# Substitutions in a nanobody against an archaeal SHSP domain

Our target was an SHSP domain-containing protein from Archaea.

The target sequence: MEPLTHVEEIEDSIIIYVDLPFVRKEDISIYLRGRLLEISAVTKVSVEKFNFGVFHRREEMKKFRKVFSLPYEVEPHSAKAKYQNGILKITLKKKVKREEIKVR

The starting nanobody, numbered sequentially along its chain: QVQLQESGGGLVQPGGSLRLSCAASGSSIIGNNVGWYRQAPGKQREPVAISFDEDLKIYAEPVKGRFTISRDNAQNKVYLQMNSLKPEDTAVYYCWLYQFPSGRLSWGQGTQVTVSS

The two are predicted to dock like this:
């Protein structure tokens, strides 16, 4: 299932909004590979059914998944992420030609 | 001055598990980003995981479902639980801390992880 999304591009950043209603913050997964950003989440919903004169009630898992192709490389260290009121907001800064991230 | 000390690396067979630890001093991890990079011989360093808080994280796609980053804000520590290890996970693993608002990035010295049969 694809969630509702909105993307804003501002001068040095890209801001991604993902509508993830009834999801616990810890059940949100974010994956990055190159310029691909994947967001997934799971939530449980109660489903009631009436079959053959018998009442049934069960929980069903609902899965959200969206993959974004970012228009440029980003700086992952300075990323910000916030989940509030059912909305995940991710802010990614454009990678600039300056100092590289060095492993020492 | 910020100092980061990694531990928990070693030699492990494919399919095995390791838990890396990173102790931070000189700055709190609260309000800051912390994470792990790795560098295999002859390859570019690559991101592995980023922790923004106890719940929100980003993982590199190759470690999806196998690695879990966590933090202990009270002890000022960062962890990387590595499960279902593969030979391609062999690398030096570096802990890092990015401080807000300064933008200062600090690195540990690294810990070797070797996955081989």
């Amino acid at each position: 299932m694809e969630p509702l999304t909105h993307v804003e591009e501002i001068e040095d950043s890209i801001i991604i909004y993902v509508d993830l209603p009834f999801v616990r913050k810890e059940d949100i997964s974010i994956y990055l590979r190159g310029r691909l950003l994947e967001i997934s989440a799971v939530t449980k919903v109660s489903v009631e059914k009436f079959n053959f004169g018998v009442f049934h009630r069960r929980e069903e898992m609902k899965k959200f998944r969206k993959v974004f192709s970012l228009p440029y490389e980003v700086e992952p260290h300075s990323a910000k992420a916030k989940y509030q009121n059912g909305i995940l907001k991710i802010t990614l800064k454009k990678k600039v030609k300056r100092e590289e991230i060095k492993v020492r | 001055q910020v100092q980061l000390q990694e531990s928990g690396g070693g030699l492990v067979q494919p399919g095995g598990s390791l838990r890396l630890s990173c102790a931070a001093s000189g700055s709190s991890i609260i309000g800051n980003n912390v994470g792990w990079y790795r560098q295999a011989p002859g390859k570019q360093r690559e991101p592995v995981a980023i922790s923004f808080d106890e719940d929100l994280k980003i993982y590199a796609e190759p470690v999806k479902g196998r690695f879990t980053i966590s933090r202990d804000n009270a002890q000022n520590k960062v962890y990387l639980q590595m499960n279902s290890l593969k030979p391609e996970d062999t690398a030096v693993y570096y802990c890092w801390l990015y401080q807000f608002p300064s933008g200062r990035l600090s690195w540990g010295q690294g810990t070797q992880v070797t996955v081989s049969s």

No affinity was measured here; every structure and every binding outcome is a computed prediction.

## Mutant 1: Q99E

We began in the binder's CDR3, where Q99 had no lasting contact with the target. Carrying Q99E, the binder was predicted to bind better than the starting design. The glutamate added a negative charge but found no steady partner either, so the contacts did not explain the gain. This mutant became our template, the best design so far, on which further substitutions were made.

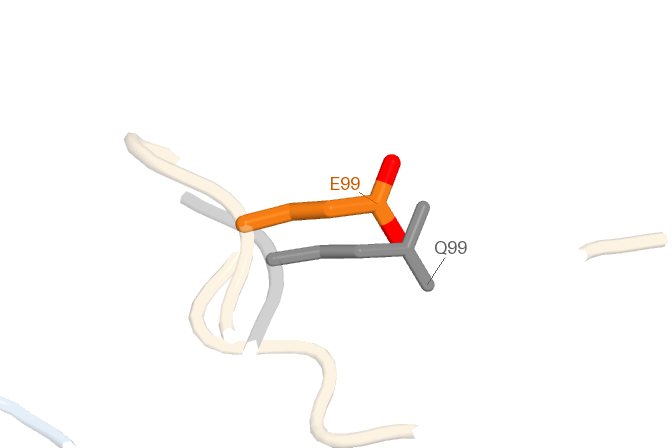
Q99E, with no target residue near enough to draw; in the close-ups, the old side chain is gray, the new one orange and target residues blue. Dashes in these pictures mark polar contacts in a single prediction; some don't hold up in repeat predictions, and the text doesn't count them.

## Mutant 2: K57P

In CDR2, the binder's K57 only grazed target I30. With K57P, predicted binding deteriorated relative to the template.

Proline grazed I30 too, but its neighbors rearranged. Binder L56 gained packing on I30 and a backbone hydrogen bond with target A81 while leaving K82, and binder D53 lost its salt bridge to target K25. Proline restricts the backbone and has no amide hydrogen to donate, which may have suited this stretch poorly. We kept the lysine.

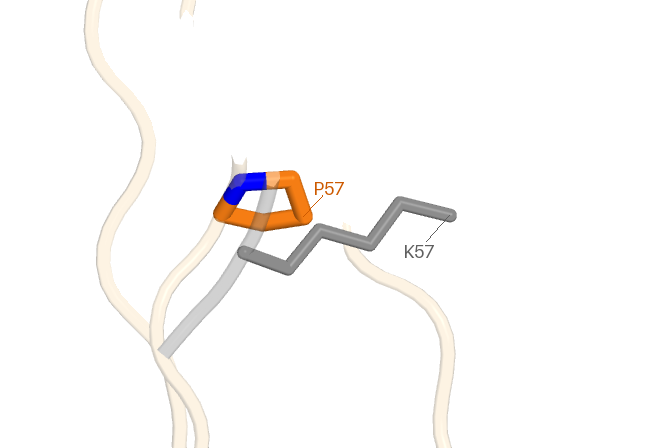
K57P, with no target residue within drawing range.

## Mutant 3: D55I

Nearby, binder D55 lay against target K25 and E26, close to the like charge of E26. D55I likely made the nanobody a far looser binder than the template. No reliable pose emerged, so we had no new contacts to read. Perhaps a greasy, branched side chain was a poor fit beside these charged residues. The aspartate stayed.

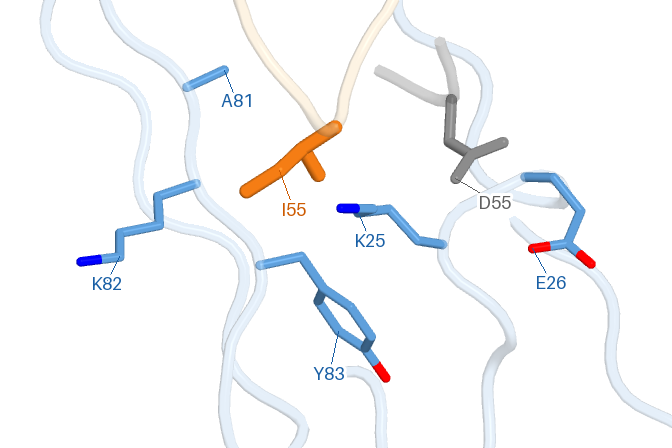
D55I laid onto the earlier design's pose, with target K25, E26, A81, K82 and Y83.

## Mutant 4: L105Y

Back in CDR3, binder L105 packed against H77, in a loop of the target. Carrying L105Y, the binder was severely impaired in predicted binding compared with the template.

Tyrosine still reached H77, but binder Y37 no longer packed there. Farther away, binder F52 and L56 lost target K80 and Y83, respectively. Binder I58 picked up target Y31 and L32, and binder E61 approached the like charge of target E38. The larger ring may have fitted H77 less well and shifted the binder. We retained leucine.

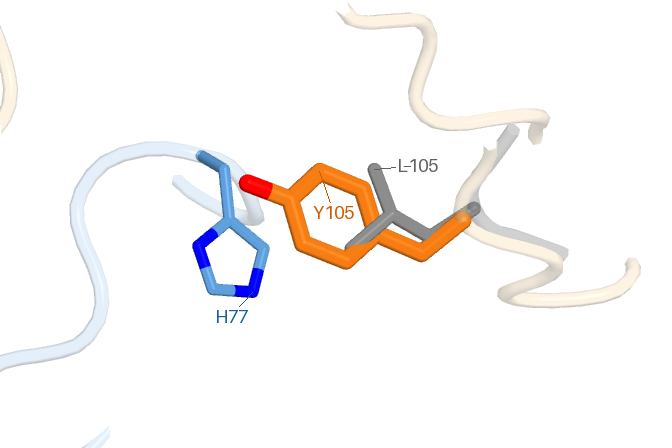
L105Y beside target H77.

## Mutant 5: F52W, L56Y and Y98H

In the template, binder F52 covered target A79, K80 and A81, and binder L56 touched K25, A81, K82 and Y83. In CDR3, Y98 rested on target H77 and S78. Together, F52W, L56Y and Y98H made predicted binding deteriorate sharply against the template.

The complex could not be placed with confidence. Larger aromatics might have crowded CDR2, or histidine might have supplied too little surface, but we could not separate these effects. None was carried forward.

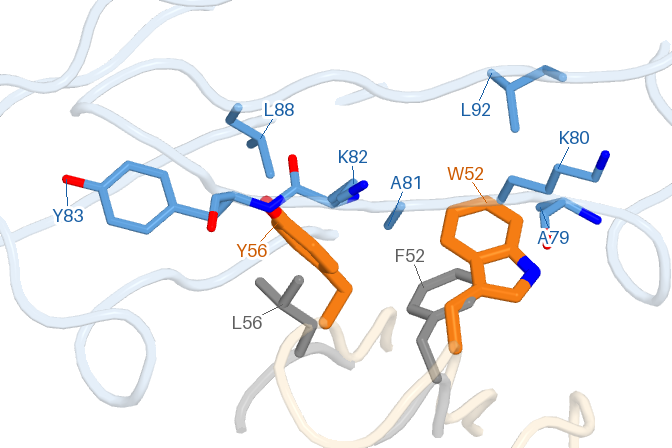
L56Y and F52W laid onto the earlier design's pose, with target A79 through Y83, L88 and L92.

## Mutant 6: I50F

Binder I50, in CDR2, sat against P76 of the target loop. I50F likely made the binder looser than the template.

Phenylalanine reached both P76 and H77, and binder L56 gained target L88. However, binder F52 left target K80, and binder D53 lost its salt bridge to K25. The ring's bulk may have disturbed the rest of CDR2, so touching more of the target locally was no guarantee of a gain. The template stood.

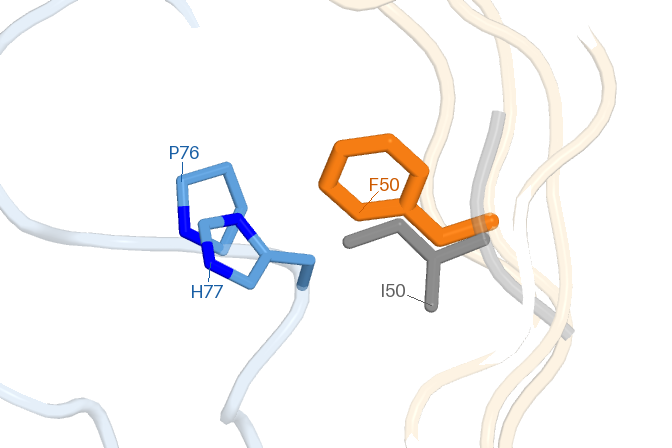
I50F with target P76 and H77.

## Mutant 7: I58L

Binder I58 packed on target I30, beside the place where binder Y59 paired its backbone with a target strand. Carrying I58L, the binder was improved in predicted binding over the template.

Leucine touched both I30 and L32. Moving the branch farther from the backbone plausibly fitted this hydrophobic pair better. Binder E54 also gained a backbone hydrogen bond to target K25, and binder L56 reached L88. In exchange, the binder lost the hydrogen bond from Y37 to target H77, the packing of F52 on K80 and the salt bridge from D53 to K25. The template now carried Q99E and I58L.

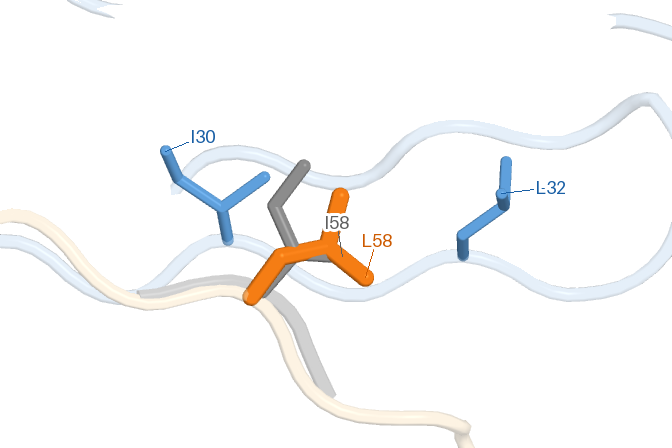
I58L with target I30 and L32.

## Mutant 8: L105Q

We returned to binder L105 and its packing on target H77. With L105Q, predicted binding deteriorated greatly relative to the template.

Glutamine scarcely reached the histidine. Binder K57 gained a backbone hydrogen bond with target I30, but that apparently did not compensate. A flexible, polar side chain probably made a poorer surface for the ring than leucine, which we kept.

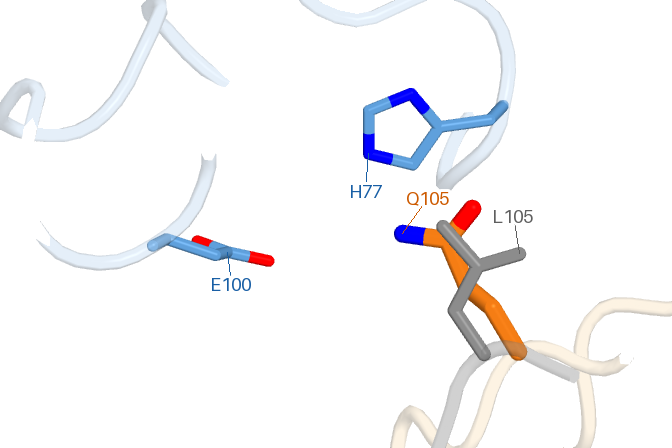
L105Q with target H77 and E100.

## Mutant 9: E54Y

In CDR2, binder E54 made a backbone hydrogen bond to target K25 and lay against K82. E54Y likely made the binder looser than the template.

The bond to K25 survived, but the K82 contact disappeared, as did the packing of binder L56 on target L88. An acidic side chain may have suited these lysines better than a neutral ring, although glutamate had shown no salt bridge. We left E54 in place.

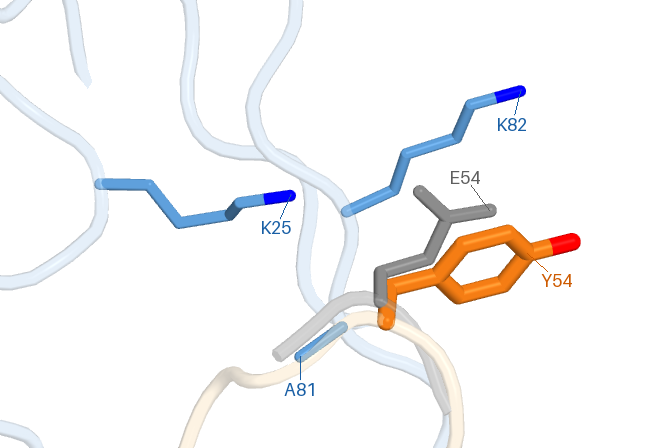
E54Y with target K25, A81 and K82.

## Mutant 10: D55R

In this template, binder D55 only brushed target K25. Carrying D55R, the binder was essentially unchanged in predicted binding.

Arginine packed on target K25 and E26. Binder D53 recovered its salt bridge to K25, while binder E54 lost its hydrogen bond there, so the changes may have canceled. Recall isoleucine at this position: the site seemed to accept either charge more readily than a hydrophobic branch. The template kept aspartate.

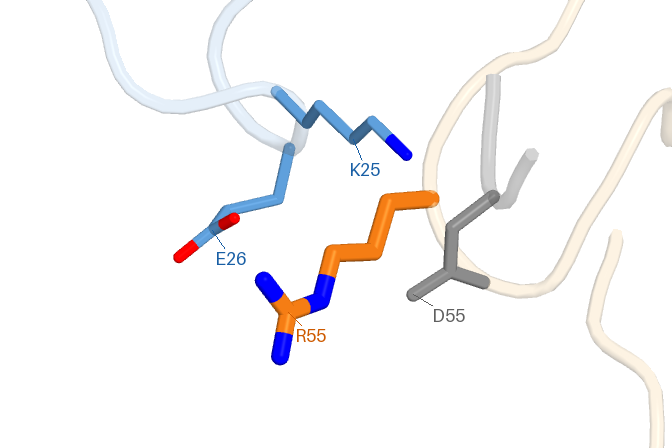
D55R with target K25 and E26.

## Mutant 11: F52T, L56I and K57P

These substitutions all fell in CDR2. Binder F52 packed on target A79 and A81; binder L56 lay among K25, I28, A81, K82, Y83 and L88; and binder K57 skimmed I30. With F52T, L56I and K57P, predicted binding deteriorated against the template.

Threonine hardly touched A79, isoleucine settled on I28, I30 and Y83, and proline still skimmed I30. Binder L58 also lost target L32. Proline was a suspect, having done poorly alone, but this mutant could not assign the blame. We set it aside.

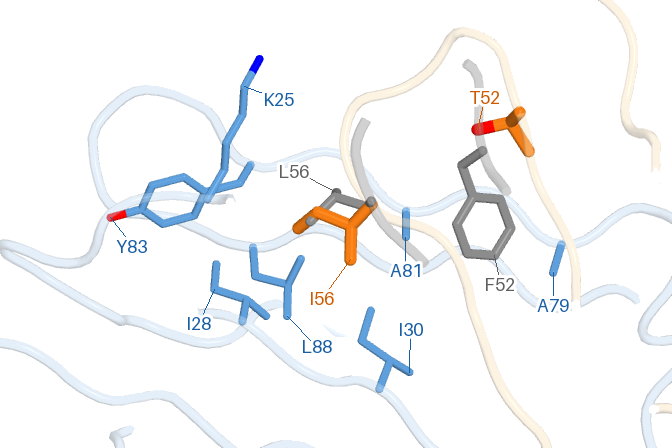
L56I and F52T with target K25, I28, I30, A79, A81, Y83 and L88.

## Mutant 12: N33S, I50F and Y59R

Binder N33, in CDR1, hydrogen-bonded to the backbone of target H77 and A79, and binder I50 touched P76. Binder Y59 paired its backbone with target I30 and L32 while packing on Y31. N33S, I50F and Y59R together likely made a much looser binder than the template.

We obtained no trustworthy pose. Serine might have been too short to bridge the loop, and arginine gave up an aromatic ring, but only I50F had been tested alone, with a predicted loss. The template was unchanged.

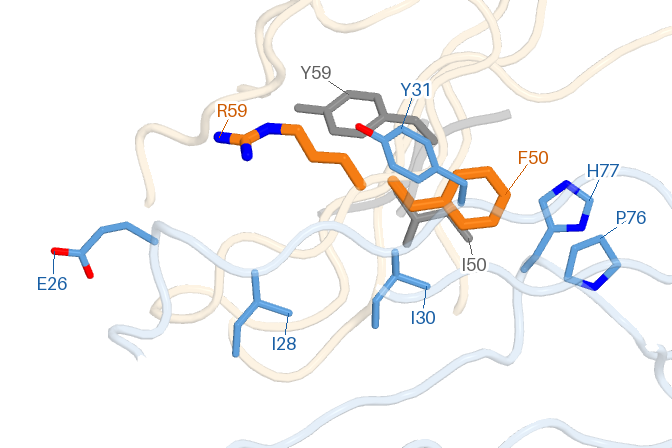
Y59R and I50F with target E26, I28, I30, Y31, P76 and H77.

## Mutant 13: K57A

Binder K57, you will remember, had only a glancing contact with target I30. Carrying K57A, the binder was predicted to bind about as well as the template.

Alanine kept that faint contact, and binder F52 regained target K80. The lysine side chain thus seemed dispensable, suggesting that proline's earlier cost came from the backbone. With no clear gain, we kept K57.

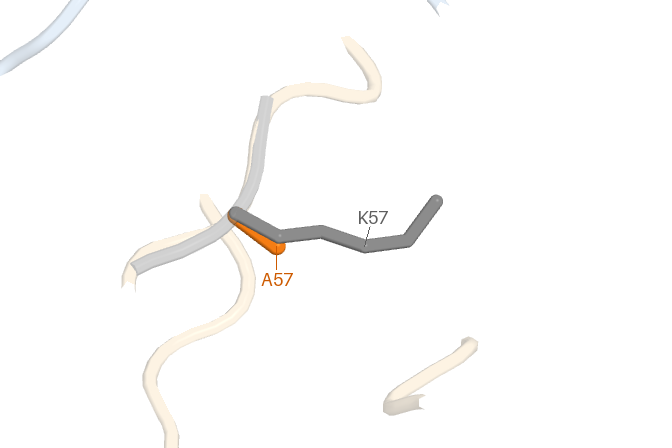
K57A, with no target residue close enough to appear.

## Mutant 14: L105P

Binder L105 still rested against target H77. With L105P, predicted binding deteriorated relative to the template.

Proline packed on H77 as well, and binder Y37 regained its hydrogen bond to that histidine, so the contacts offered no clear explanation. Proline may have constrained CDR3 or matched the ring less closely. Leucine remained.

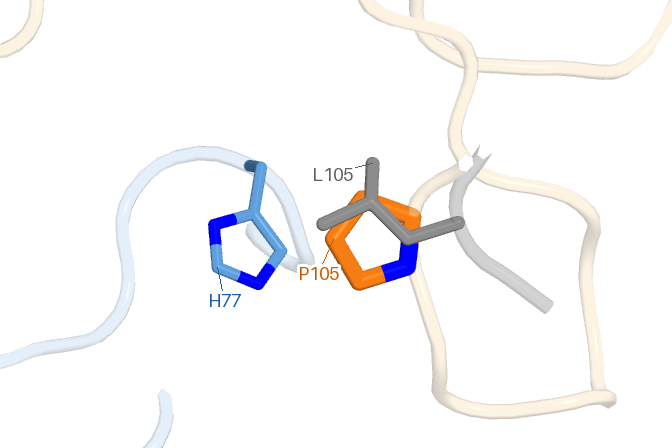
L105P next to target H77.

## Mutant 15: F52W, K57R and L105V

Here binder F52 had been packing on target A79 and A81, binder K57 brushing I30, and binder L105 touching H77. F52W, K57R and L105V likely made the binder far looser than the template.

The modeled nanobody adopted a different pose. Tryptophan lay on target M1, P3, L4, D19, P21 and F64. Arginine paired its backbone with target E48 and packed on target F50, while valine met target I87. Both mutants containing F52W had failed to hold the original pose, which cast suspicion on its bulk without isolating it. We adopted none of these substitutions.

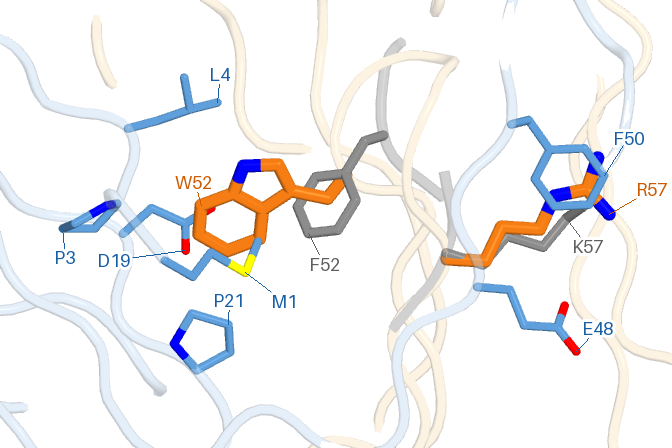
F52W and K57R, with the old binder laid onto the new pose, beside target M1, P3, L4, D19, P21, E48 and F50.

## Mutant 16: I50V, F52T and L56I

In the template's CDR2, I50 touched target P76, F52 touched A79 and A81, and L56 spanned K25, I28, A81, K82, Y83 and L88. Carrying I50V, F52T and L56I, the binder was improved in predicted binding over the template.

Valine kept P76, threonine packed on A79, and isoleucine held K25, A81 and K82. Binder D53 formed a salt bridge with target K80, and binder K57 made a backbone hydrogen bond with I30, although binder L58 lost L32. Compact, beta-branched side chains may have let CDR2 sit better against the target strands.

Notice that F52T and L56I had fared worse when combined with K57P in place of I50V. Context mattered, and no single substitution could take the credit. All three entered the template.

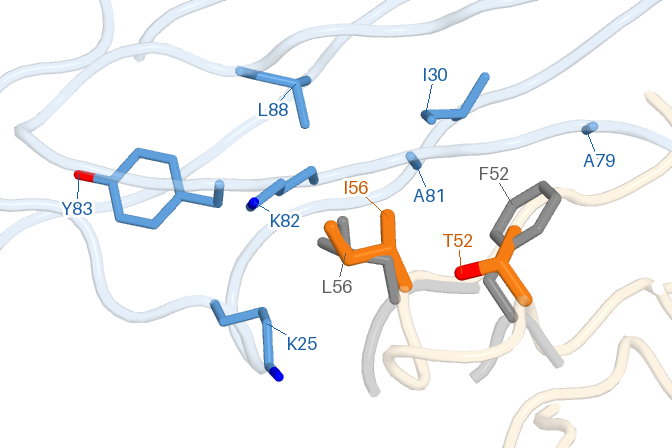
L56I and F52T with target K25, I30, A79, A81, K82, Y83 and L88.

## Mutant 17: L105Q

In the updated template, binder L105 continued to pack on target H77. With L105Q, predicted binding deteriorated, though less steeply than on the earlier template.

Glutamine again made only marginal contact with H77, and binder V50 lost target P76. The repeat supported our inference that leucine gave this loop a better-fitting nonpolar surface. We kept L105.

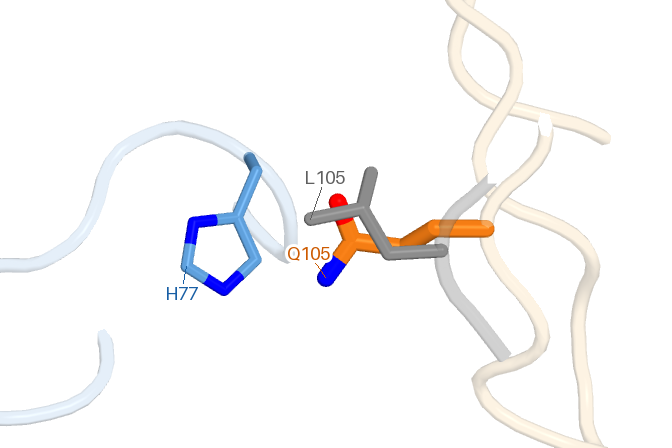
L105Q alongside target H77.

## What this target wanted from a binder

The best design overall was mutant 16, carrying I50V, F52T, L56I, I58L and Q99E. It was predicted to bind far better than the starting nanobody, with a confidently modeled interface.

Its sequence: QVQLQESGGGLVQPGGSLRLSCAASGSSIIGNNVGWYRQAPGKQREPVAVSTDEDIKLYAEPVKGRFTISRDNAQNKVYLQMNSLKPEDTAVYYCWLYEFPSGRLSWGQGTQVTVSS

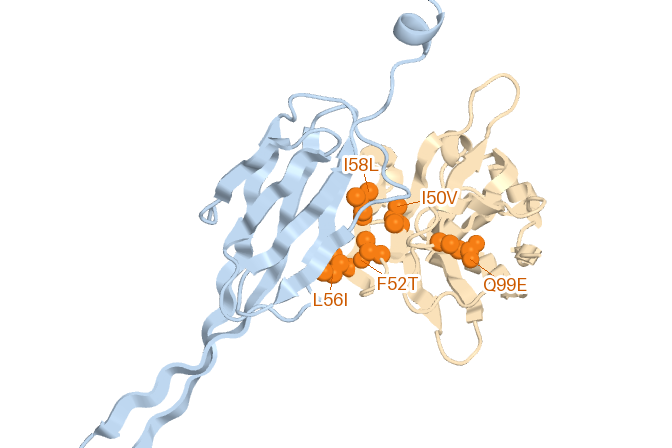
The whole final complex, with the target pale blue, the binder pale orange and the side chains that differ from the start as orange spheres.

Let me close with what the predictions favored. At the target loop from P76 to A79, binder Y37, W96, Y98 and L105 surrounded H77. Binder P47 and V50 covered P76, F100 lay on S78 and K80, and N33 bonded to the loop's backbone. Leucine at binder position 105 beat tyrosine, glutamine and proline. The other residues here were mostly untested individually, so their importance was inferred from their contacts.

Along the target strand from I30 to R33, binder K57, Y59 and E61 supplied backbone hydrogen bonds, and binder K64 made a salt bridge to neighboring E38. Here the predictions favored leucine at binder position 58 and tolerated lysine or alanine at 57.

Between these patches, they favored compact V50, T52 and I56 as a set, with the binder's acidic D53 and E54 near target K80 and K82. Binder position 55 accepted either aspartate or arginine, and glutamate at 99 helped for reasons the contacts did not reveal.

The predictions argued against phenylalanine at binder position 50, tyrosine at 54, isoleucine at 55 and proline at 57, and more tentatively against tryptophan at 52. On the whole, they favored preserving the backbone pairing and the packing around target H77 over adding bulk.